Recognition of a Basic, Proline-Rich Loop by an Antibody Fv

A loop rich in proline and flanked by basic residues poses a mixed chemical problem. Its rings offer nonpolar surface, while its exposed backbone and charged side chains need polar partners in exchange for the water they give up. Such a site on an HTH hxlR-type domain-containing protein from Paenibacillaceae was the target for a series of antibody Fv variants. All structures were modelled and all effects on binding predicted from them, with nothing measured.

Target sequence: MPVQPSECPVESVISILSGRWKIPIYRYLFNNNRPVRYSELHRHLPSISKKMLTEQLRELERDGIIERKSYPEPRPRVEYTLTSSGRSMIVFLDQMSDWGQHHNQNKRDEREDII

Starting Fv: VH: QVQLVQSGAEVKKPGSSVKVSCKASGYTFTSHRINWVRQAPGQGLEYLGIILPDSGDTNYNEKFKGRVTITADKSTSTAYMELSSLRSEDTAVYYCARDDLDEDERNYFGAVWGQGTMVTVSS VL: DVVMTQSPLSLPVTLGQPASISCRSSQSLVNEDDGTNLYWFQQRPGQSPRRLIYQASYRDSGVPDRFSGSGSGTDFTLKISRVEAEDVGVYYCMQSEESPVTFGQGTKLEIK

Folding the sequences together gives this model.
């Protein structure tokens, strides 16, 4: 039976993470485990344009992976954090990373044996 | 084309309450903070408080000690400031003012102002 | 509360001449994460305030380049290099480093 995108949980997750910069942003927020300023994220990812960074952050916020925090204080501060839902994704992301690493090594080994 | 349009002038008696509205247009209402500031006739500017329309979170100038309430209605893109237990000293023009965001997503005070609402408190 | 003190409170100026307004805060307005939380506003007669300067020195969009802000810490200056007739009004400094936001007393600029 064909898998329906709106009904498949894995395809839903892939859709949430689709975007060139979503995983790098996620990893930075996860590793720092504290509210992070927009300018700090941009410095960490210097090849991203500000337009693209803003778009990626809005999509992650829309999908409930990050929270954009503005404060009712007079200071200019706006910060980003992972939501509890977003933070929980690390378990399967690490497993995807492990699988990908082993898969890439096997592909290189097969090519070297043939040549 | 960002605009803040406030409700009309009001005359109130001491001890009553006033609720001033601030209708926002030309932008996504929940994306920017709204401040309230007042100015007594011939006097300087005085801060009342701030609201984040998305969350409803507020912070008030302690001087007003529970007399001020700031709210927002997302469905009408309108912020409100209510001042209770009015005294003659509360006679002032009341302004709403929207913050802006720079390219680094920092909030800066008072980029756009409403036209002001005169509130006169007299017996 | 942070006290903002402006000087002078009344500033008569000849058209085409420079003008300078001082603002002093009772504590530092420098924030290591957010820069210097000092603003200048202009209020023309009968109008709402208009933001001129934010972060002590950054000119708002549409503000003529004859307006400039400078200073740091607790001492700040707004300068108008050549006063024009439309510059008549009251100028306020404002801090947003500490709650509540506080304004200076205002400086009334007049053409003499």
């Amino acid at each position: 039976m064909p898998v329906q995108p709106s009904e498949c949980p894995v395809e839903s997750v892939i859709s949430i993470l689709s975007g060139r910069w979503k995983i790098p942003i996620y990893r930075y927020l996860f590793n720092n485990n504290r509210p992070v300023r927009y300018s700090e994220l941009h410095r960490h990812l210097p090849s991203i344009s500000k337009k693209m960074l803003t778009e990626q952050l809005r999509e992650l916020e829309r999908d409930g992976i990050i929270e954009r925090k503005s404060y009712p204080e007079p200071r200019p501060r706006v910060e980003y954090t992972l939501t509890s839902s977003g933070r929980s994704m690390i378990v399967f992301l690490d497993q995807m990373s492990d699988w990908g690493q082993h898969h890439n090594q096997n592909k290189r080994d097969e090519r070297e044996d043939i040549i | 084309q960002v605009q803040l349009v406030q409700s009309g002038a009001e005359v109130k008696k001491p001890g009553s309450s006033v609720k001033v509205s601030c209708k926002a247009s030309g932008y996504t209402f929940t994306s920017h903070r709204i401040n309230w500031v007042r100015q007594a006739p011939g006097q300087g500017l005085e801060y009342l408080g701030i609201i984040l329309p998305d969350s409803g979170d507020t912070n008030y100038n302690e001087k007003f000690k529970g007399r001020v309430t700031i709210t927002a209605d997302k469905s009408t893109s309108t912020a409100y400031m209510e001042l209770s237990s009015l005294r003659s000293e509360d006679t002032a023009v009341y302004y709403c003012a929207r913050d802006d965001l720079d390219e680094d997503e920092r909030n800066y005070f008072g980029a756009v102002w409403g036209q002001g609402t005169m509130v006169t408190v007299s017996s | 509360d942070v006290v903002m003190t402006q000087s002078p409170l009344s500033l008569p100026v000849t058209l085409g001449q420079p003008a300078s307004i001082s603002c002093r805060s009772s504590q530092s307005l420098v924030n290591e994460d957010d820069g210097t939380n000092l603003y200048w506003f202009q209020q023309r007669p009968g109008q709402s305030p208009r933001r001129l300067i934010y972060q002590a020195s950054y000119r708002d969009s549409g503000v003529p380049d004859r307006f400039s802000g400078s200073g740091s810490g607790t001492d700040f200056t707004l300068k108008i290099s050549r006063v024009e007739a439309e510059d008549v009004g009251v100028y306020y400094c404002m801090q947003s480093e500490e709650s509540p936001v506080t304004f200076g007393q205002g400086t009334k600029l007049e053409i003499k």

Residues are numbered sequentially along each chain, and those of the binder are marked heavy or light. In the starting model, heavy Ile50, Leu52, Asp57 and Asn59 gathered around target Pro72, the third light-chain loop met target Pro74 and Arg75, and the third heavy-chain loop presented acidic groups to nearby basic residues. Each round was compared with the baseline, the best design up to that point.

In round 1, the heavy D57G+E105D form was predicted to grip the target about as tightly as the starting design, which remained the baseline. Heavy Asp57 had rested against target Pro72, which glycine scarcely reached. Heavy Asp105 kept the glutamate's contact with target Tyr38, hydrogen bond to Tyr80 and salt bridge to Arg58, but lost the bridge to Arg68.

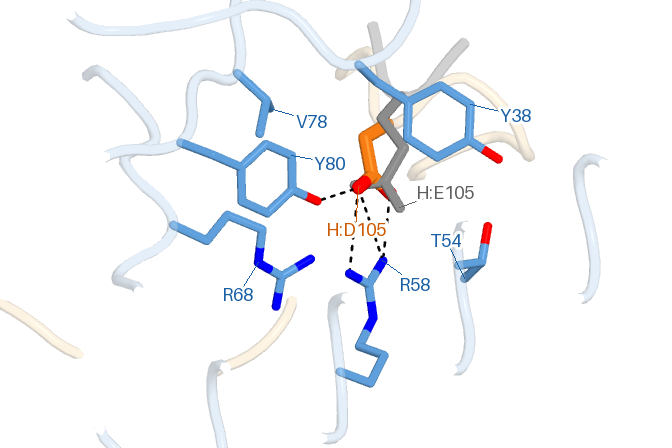
Heavy E105D, with the old side chain in gray, the new one in orange, and target residues including Tyr38, Arg58, Arg68 and Tyr80 in blue. These views use one predicted model apiece and draw its polar contacts as dashes; the text goes by what most predictions agree on, which may be fewer bonds.

In round 2, predicted affinity after heavy E105D alone improved, and this variant became the baseline. Here the aspartate held both target Arg58 and Arg68, kept the bond to Tyr80, and lay against Val78 instead of Tyr38. A shorter acid may make the same pairings with less flexibility to surrender. The comparison also suggested that D57G had cancelled this benefit in round 1.

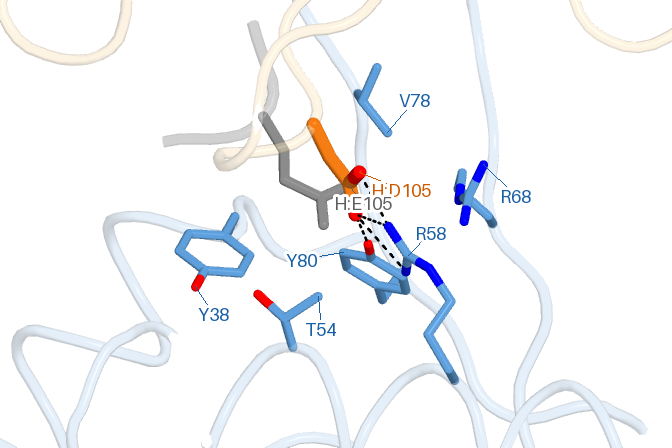
Heavy E105D among target Tyr38, Arg58, Arg68, Val78 and Tyr80.

Computed affinity after heavy R33Y+I50V, in round 3, stood far below that of the baseline. Heavy Arg33 had hydrogen-bonded to the backbone of target Tyr71, Glu73 and Arg75, while heavy Ile50 touched Pro72. The variant could not be placed reliably on the target. Tyrosine cannot reproduce arginine's spread of hydrogen-bond donors, a plausible cause, although this round did not separate the edits.

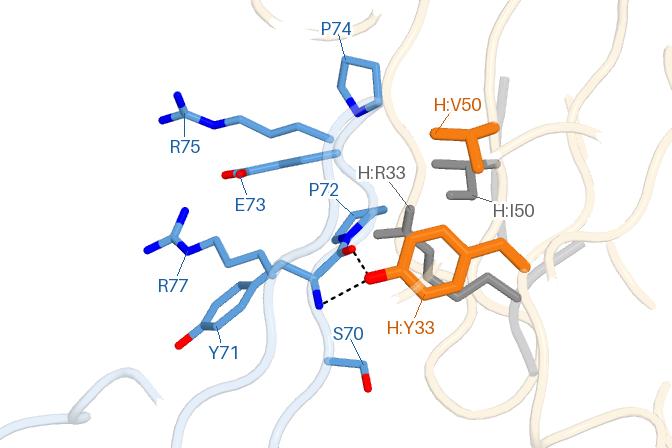
Heavy R33Y+I50V beside the target loop from Ser70 to Arg75.

In round 4, modelling indicated that light S96R should lower affinity. Light Ser96 had contacted target Pro74 and shared a backbone hydrogen bond with Arg75. Arginine stayed against Pro74 and bonded to its backbone instead, while heavy Asn59 lost its bond to target Pro72. A long cationic side chain may have been hard to accommodate beside this basic loop.

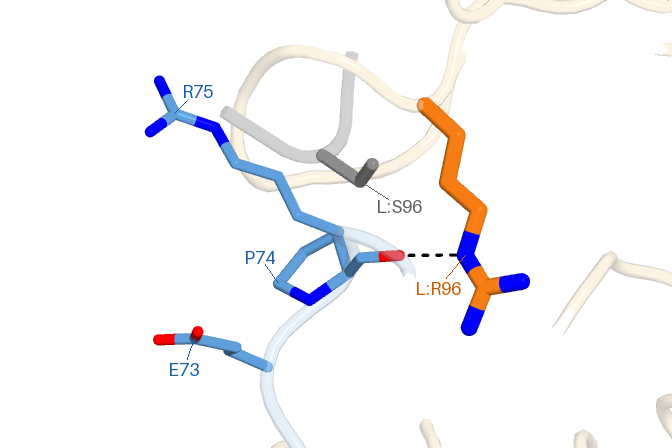
Light S96R with target Glu73, Pro74 and Arg75.

Introducing heavy Y108N + light D34N in round 5 left predicted affinity about the same, and the pair was not kept. Both original residues had touched target Pro76, and light Asp34 had formed a salt bridge with target Arg37. Neither asparagine made a lasting contact. Light Glu32 took up the pairing with Arg37, which may have offset the losses.

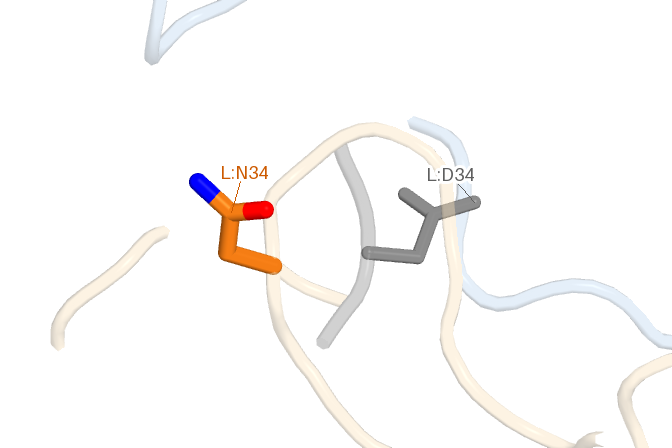
Light D34N, with the old binder laid onto the new pose and no target residue near enough to be drawn.

Against the baseline, heavy N107Y in round 6 was computed to be roughly equivalent. Heavy Asn107 had hydrogen-bonded to target Ser70 and met Pro76 through both packing and a backbone bond. Tyrosine instead bonded to target Arg68 and lay across Ser70 and Val78, while heavy Asp104 lost its salt bridge to target Lys50. Gains and losses apparently balanced, and the baseline stood.

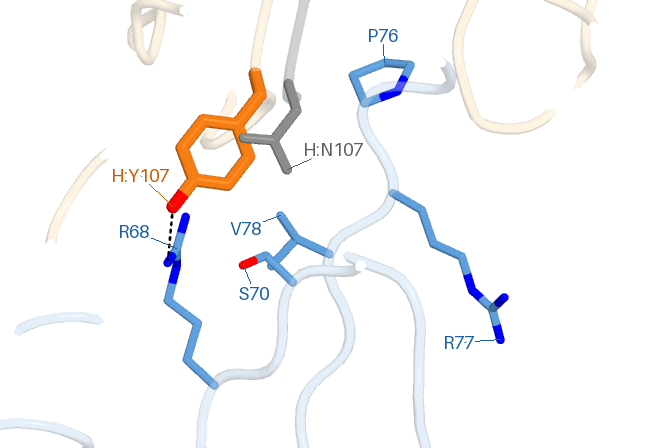
Heavy N107Y with target Arg68, Ser70, Pro76 and Val78.

The heavy E103Q form in round 7 was expected to hold the target about as tightly as the baseline, and was set aside. In the baseline model, heavy Glu103 only grazed target Thr54, whereas the glutamine made a backbone hydrogen bond to it. The charge at this position seemed to matter little.

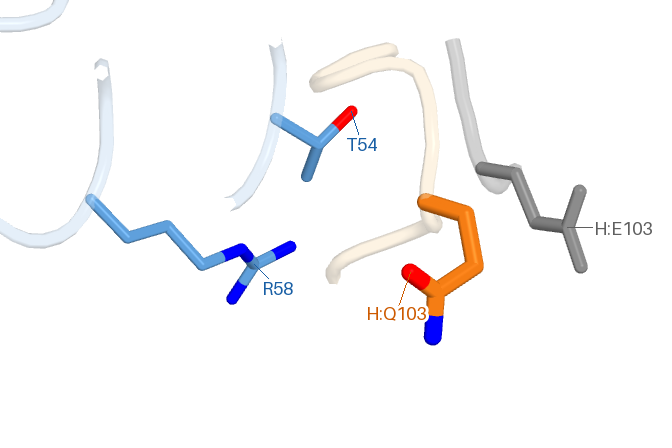
Heavy E103Q near target Thr54 and Arg58.

In round 8, predicted affinity after heavy L52W was sharply reduced. Heavy Leu52 had fitted against target Ser70, Tyr71 and Pro72, and the tryptophan variant gave no dependable bound arrangement. The indole was probably too large for a position so close to the loop.

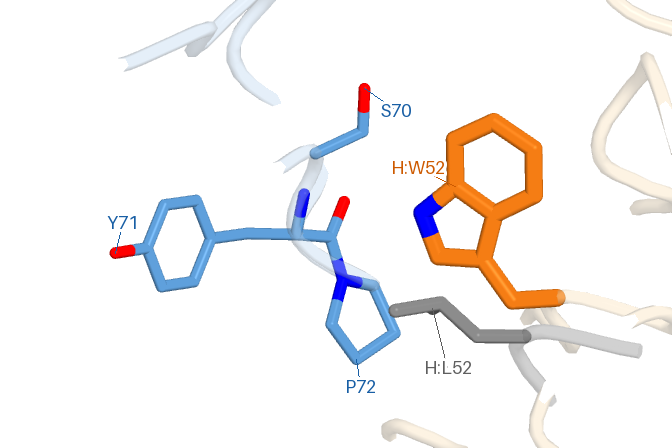
Heavy L52W with target Ser70, Tyr71 and Pro72.

Modelled affinity after light D34Y+S96G, in round 9, stood about level with the baseline, and neither edit was retained. Light Tyr34 exchanged the salt bridge to target Arg37 for broad contact with Arg37, Arg75, Pro76 and Arg77. Light Gly96 lost serine's contact with target Pro74 but kept the backbone bond to Arg75, which needs no side chain. The added aromatic surface may have made up for what was removed.

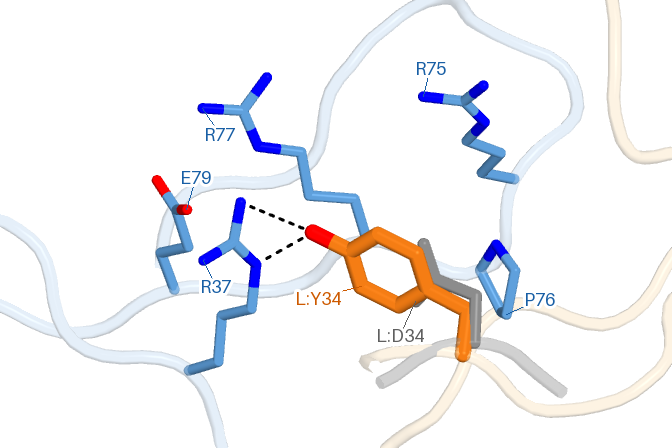
Light D34Y with target Arg37, Arg75, Pro76 and Arg77.

In round 10, the calculations indicated that heavy I50F should greatly lower affinity. Heavy Ile50 had sat against target Pro72, and with phenylalanine no trustworthy complex emerged. As at heavy position 52, an aromatic ring likely exceeded the room available beside this proline.

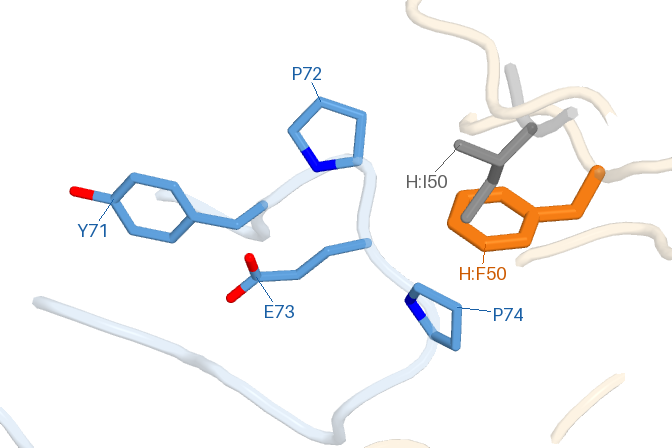
Heavy I50F with target Tyr71, Pro72, Glu73 and Pro74.

Introducing heavy I50V in round 11 roughly preserved predicted affinity, leaving the baseline unchanged. Valine reached target Pro72 as isoleucine had, although heavy Arg33 lost its bond to the backbone of target Arg75. Since the smaller aliphatic residue was tolerated alone, the large loss in round 3 pointed to R33Y, by itself or in combination.

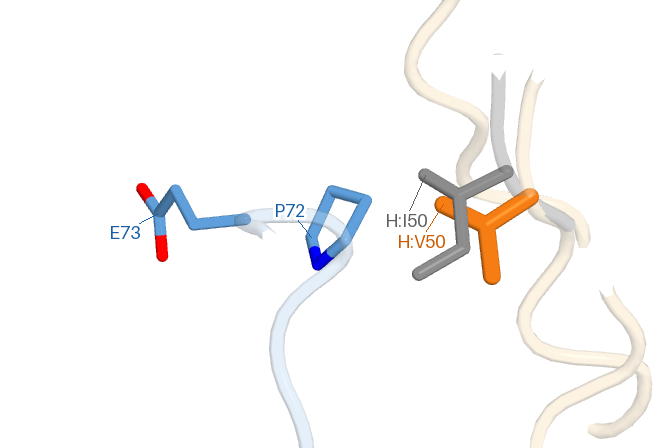
Heavy I50V beside target Pro72 and Glu73.

Compared with the baseline, heavy N107F in round 12 was predicted to be about equivalent and was not adopted. The ring covered target Arg68, Ser70 and Val78 in place of asparagine's bonds to Ser70 and Pro76, and heavy Asp104 again parted from target Lys50. Phenylalanine and tyrosine thus fared alike, suggesting that the tyrosine's bond to Arg68 had added little.

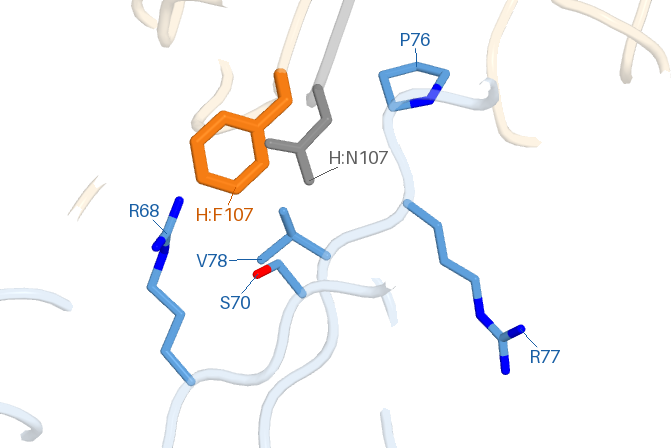
Heavy N107F with target Arg68, Ser70, Pro76 and Val78.

In round 13, the heavy L101Y form was predicted to grip the target more tightly and became the baseline. Heavy Leu101 had only brushed target Arg68 and Val78, whereas tyrosine packed against both. Heavy Glu103 gained contact with target Lys50 as heavy Asp104 lost it, and heavy Arg33 and Leu52 gave up contacts with target Arg75 and Ser70, respectively. The ring probably filled spare space, offering a flat face well suited to an arginine side chain.

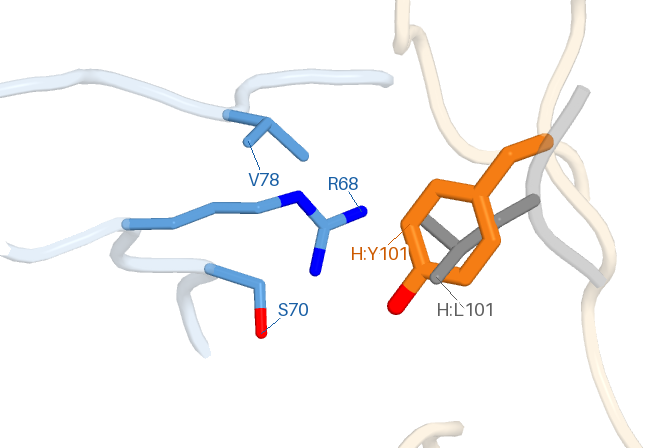
Heavy L101Y with target Arg68, Ser70 and Val78.

In silico, light S96Y in round 14 was expected to lower affinity. Tyrosine contacted target Pro74 just as serine had, and heavy Leu52 regained target Ser70, so the contacts did not explain the decline. Taken with the arginine and glycine variants, it suggested a preference for a small residue here.

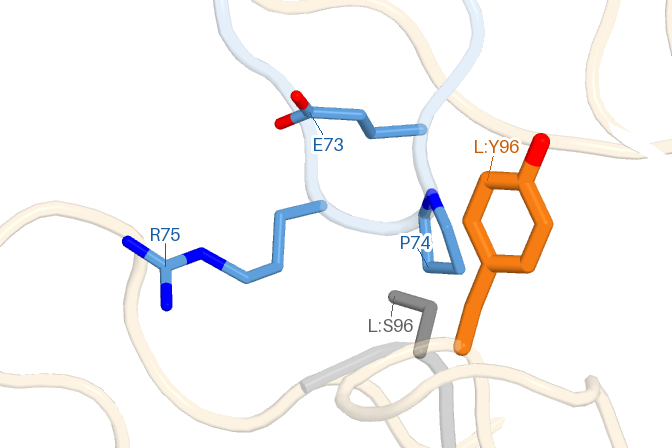
Light S96Y with target Glu73, Pro74 and Arg75.

Introducing heavy R106N + light E97D in round 15 raised predicted affinity, and both edits were kept. Heavy Arg106 had placed a positive charge near target Arg37, whereas asparagine hydrogen-bonded to that residue and still touched Pro76. Light Asp97 preserved the glutamate's salt bridge and backbone bond to target Arg75. Elsewhere, heavy Asn107 and light Asp33 gained backbone bonds to target Pro76 and Arg37, respectively, and light Glu98 lost its bridge to Arg75. Relief of charge repulsion was a reasonable explanation, but neither edit was tested alone.

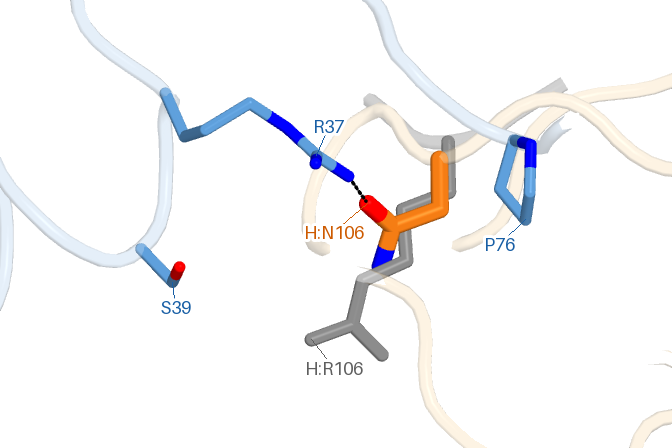
Heavy R106N with target Arg37, Ser39 and Pro76.

The best design of the series carried heavy L101Y+E105D+R106N and light E97D. Its predicted binding was far better than that of the starting Fv, and its interface was modelled with moderate confidence.

Final Fv: VH: QVQLVQSGAEVKKPGSSVKVSCKASGYTFTSHRINWVRQAPGQGLEYLGIILPDSGDTNYNEKFKGRVTITADKSTSTAYMELSSLRSEDTAVYYCARDDYDEDDNNYFGAVWGQGTMVTVSS VL: DVVMTQSPLSLPVTLGQPASISCRSSQSLVNEDDGTNLYWFQQRPGQSPRRLIYQASYRDSGVPDRFSGSGSGTDFTLKISRVEAEDVGVYYCMQSDESPVTFGQGTKLEIK

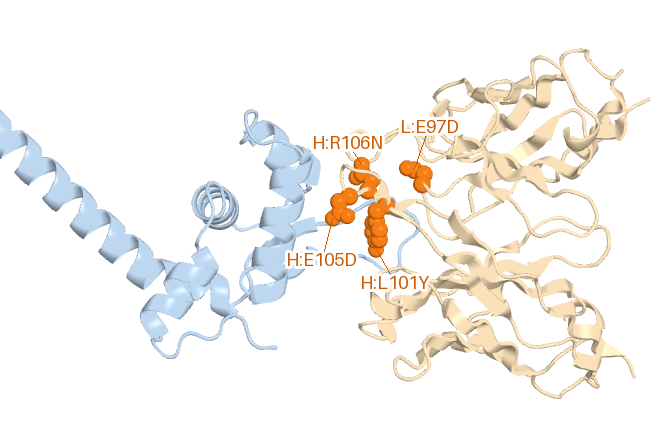
The whole final complex, with the target in pale blue, the binder in pale orange and the side chains that differ from the start as orange spheres.

Along the target loop, the predictions favored a close fit: arginine at heavy 33 to bond with the backbone, aliphatic residues at heavy 50 and 52 against Pro72, and a small residue at light 96 beside Pro74. Around the loop, they favored tyrosine at heavy 101 over target Arg68 and Val78, and a short acid at heavy 105 near target Arg68 and Tyr80. A neutral amide at heavy 106 facing target Arg37 was preferred jointly with aspartate at light 97 facing target Arg75, while heavy 103 and 107 were more permissive. The predictions argued against aromatic bulk at heavy 50 or 52, large side chains at light 96 and, less directly, tyrosine at heavy 33, glycine at heavy 57 and a positive charge beside target Arg37.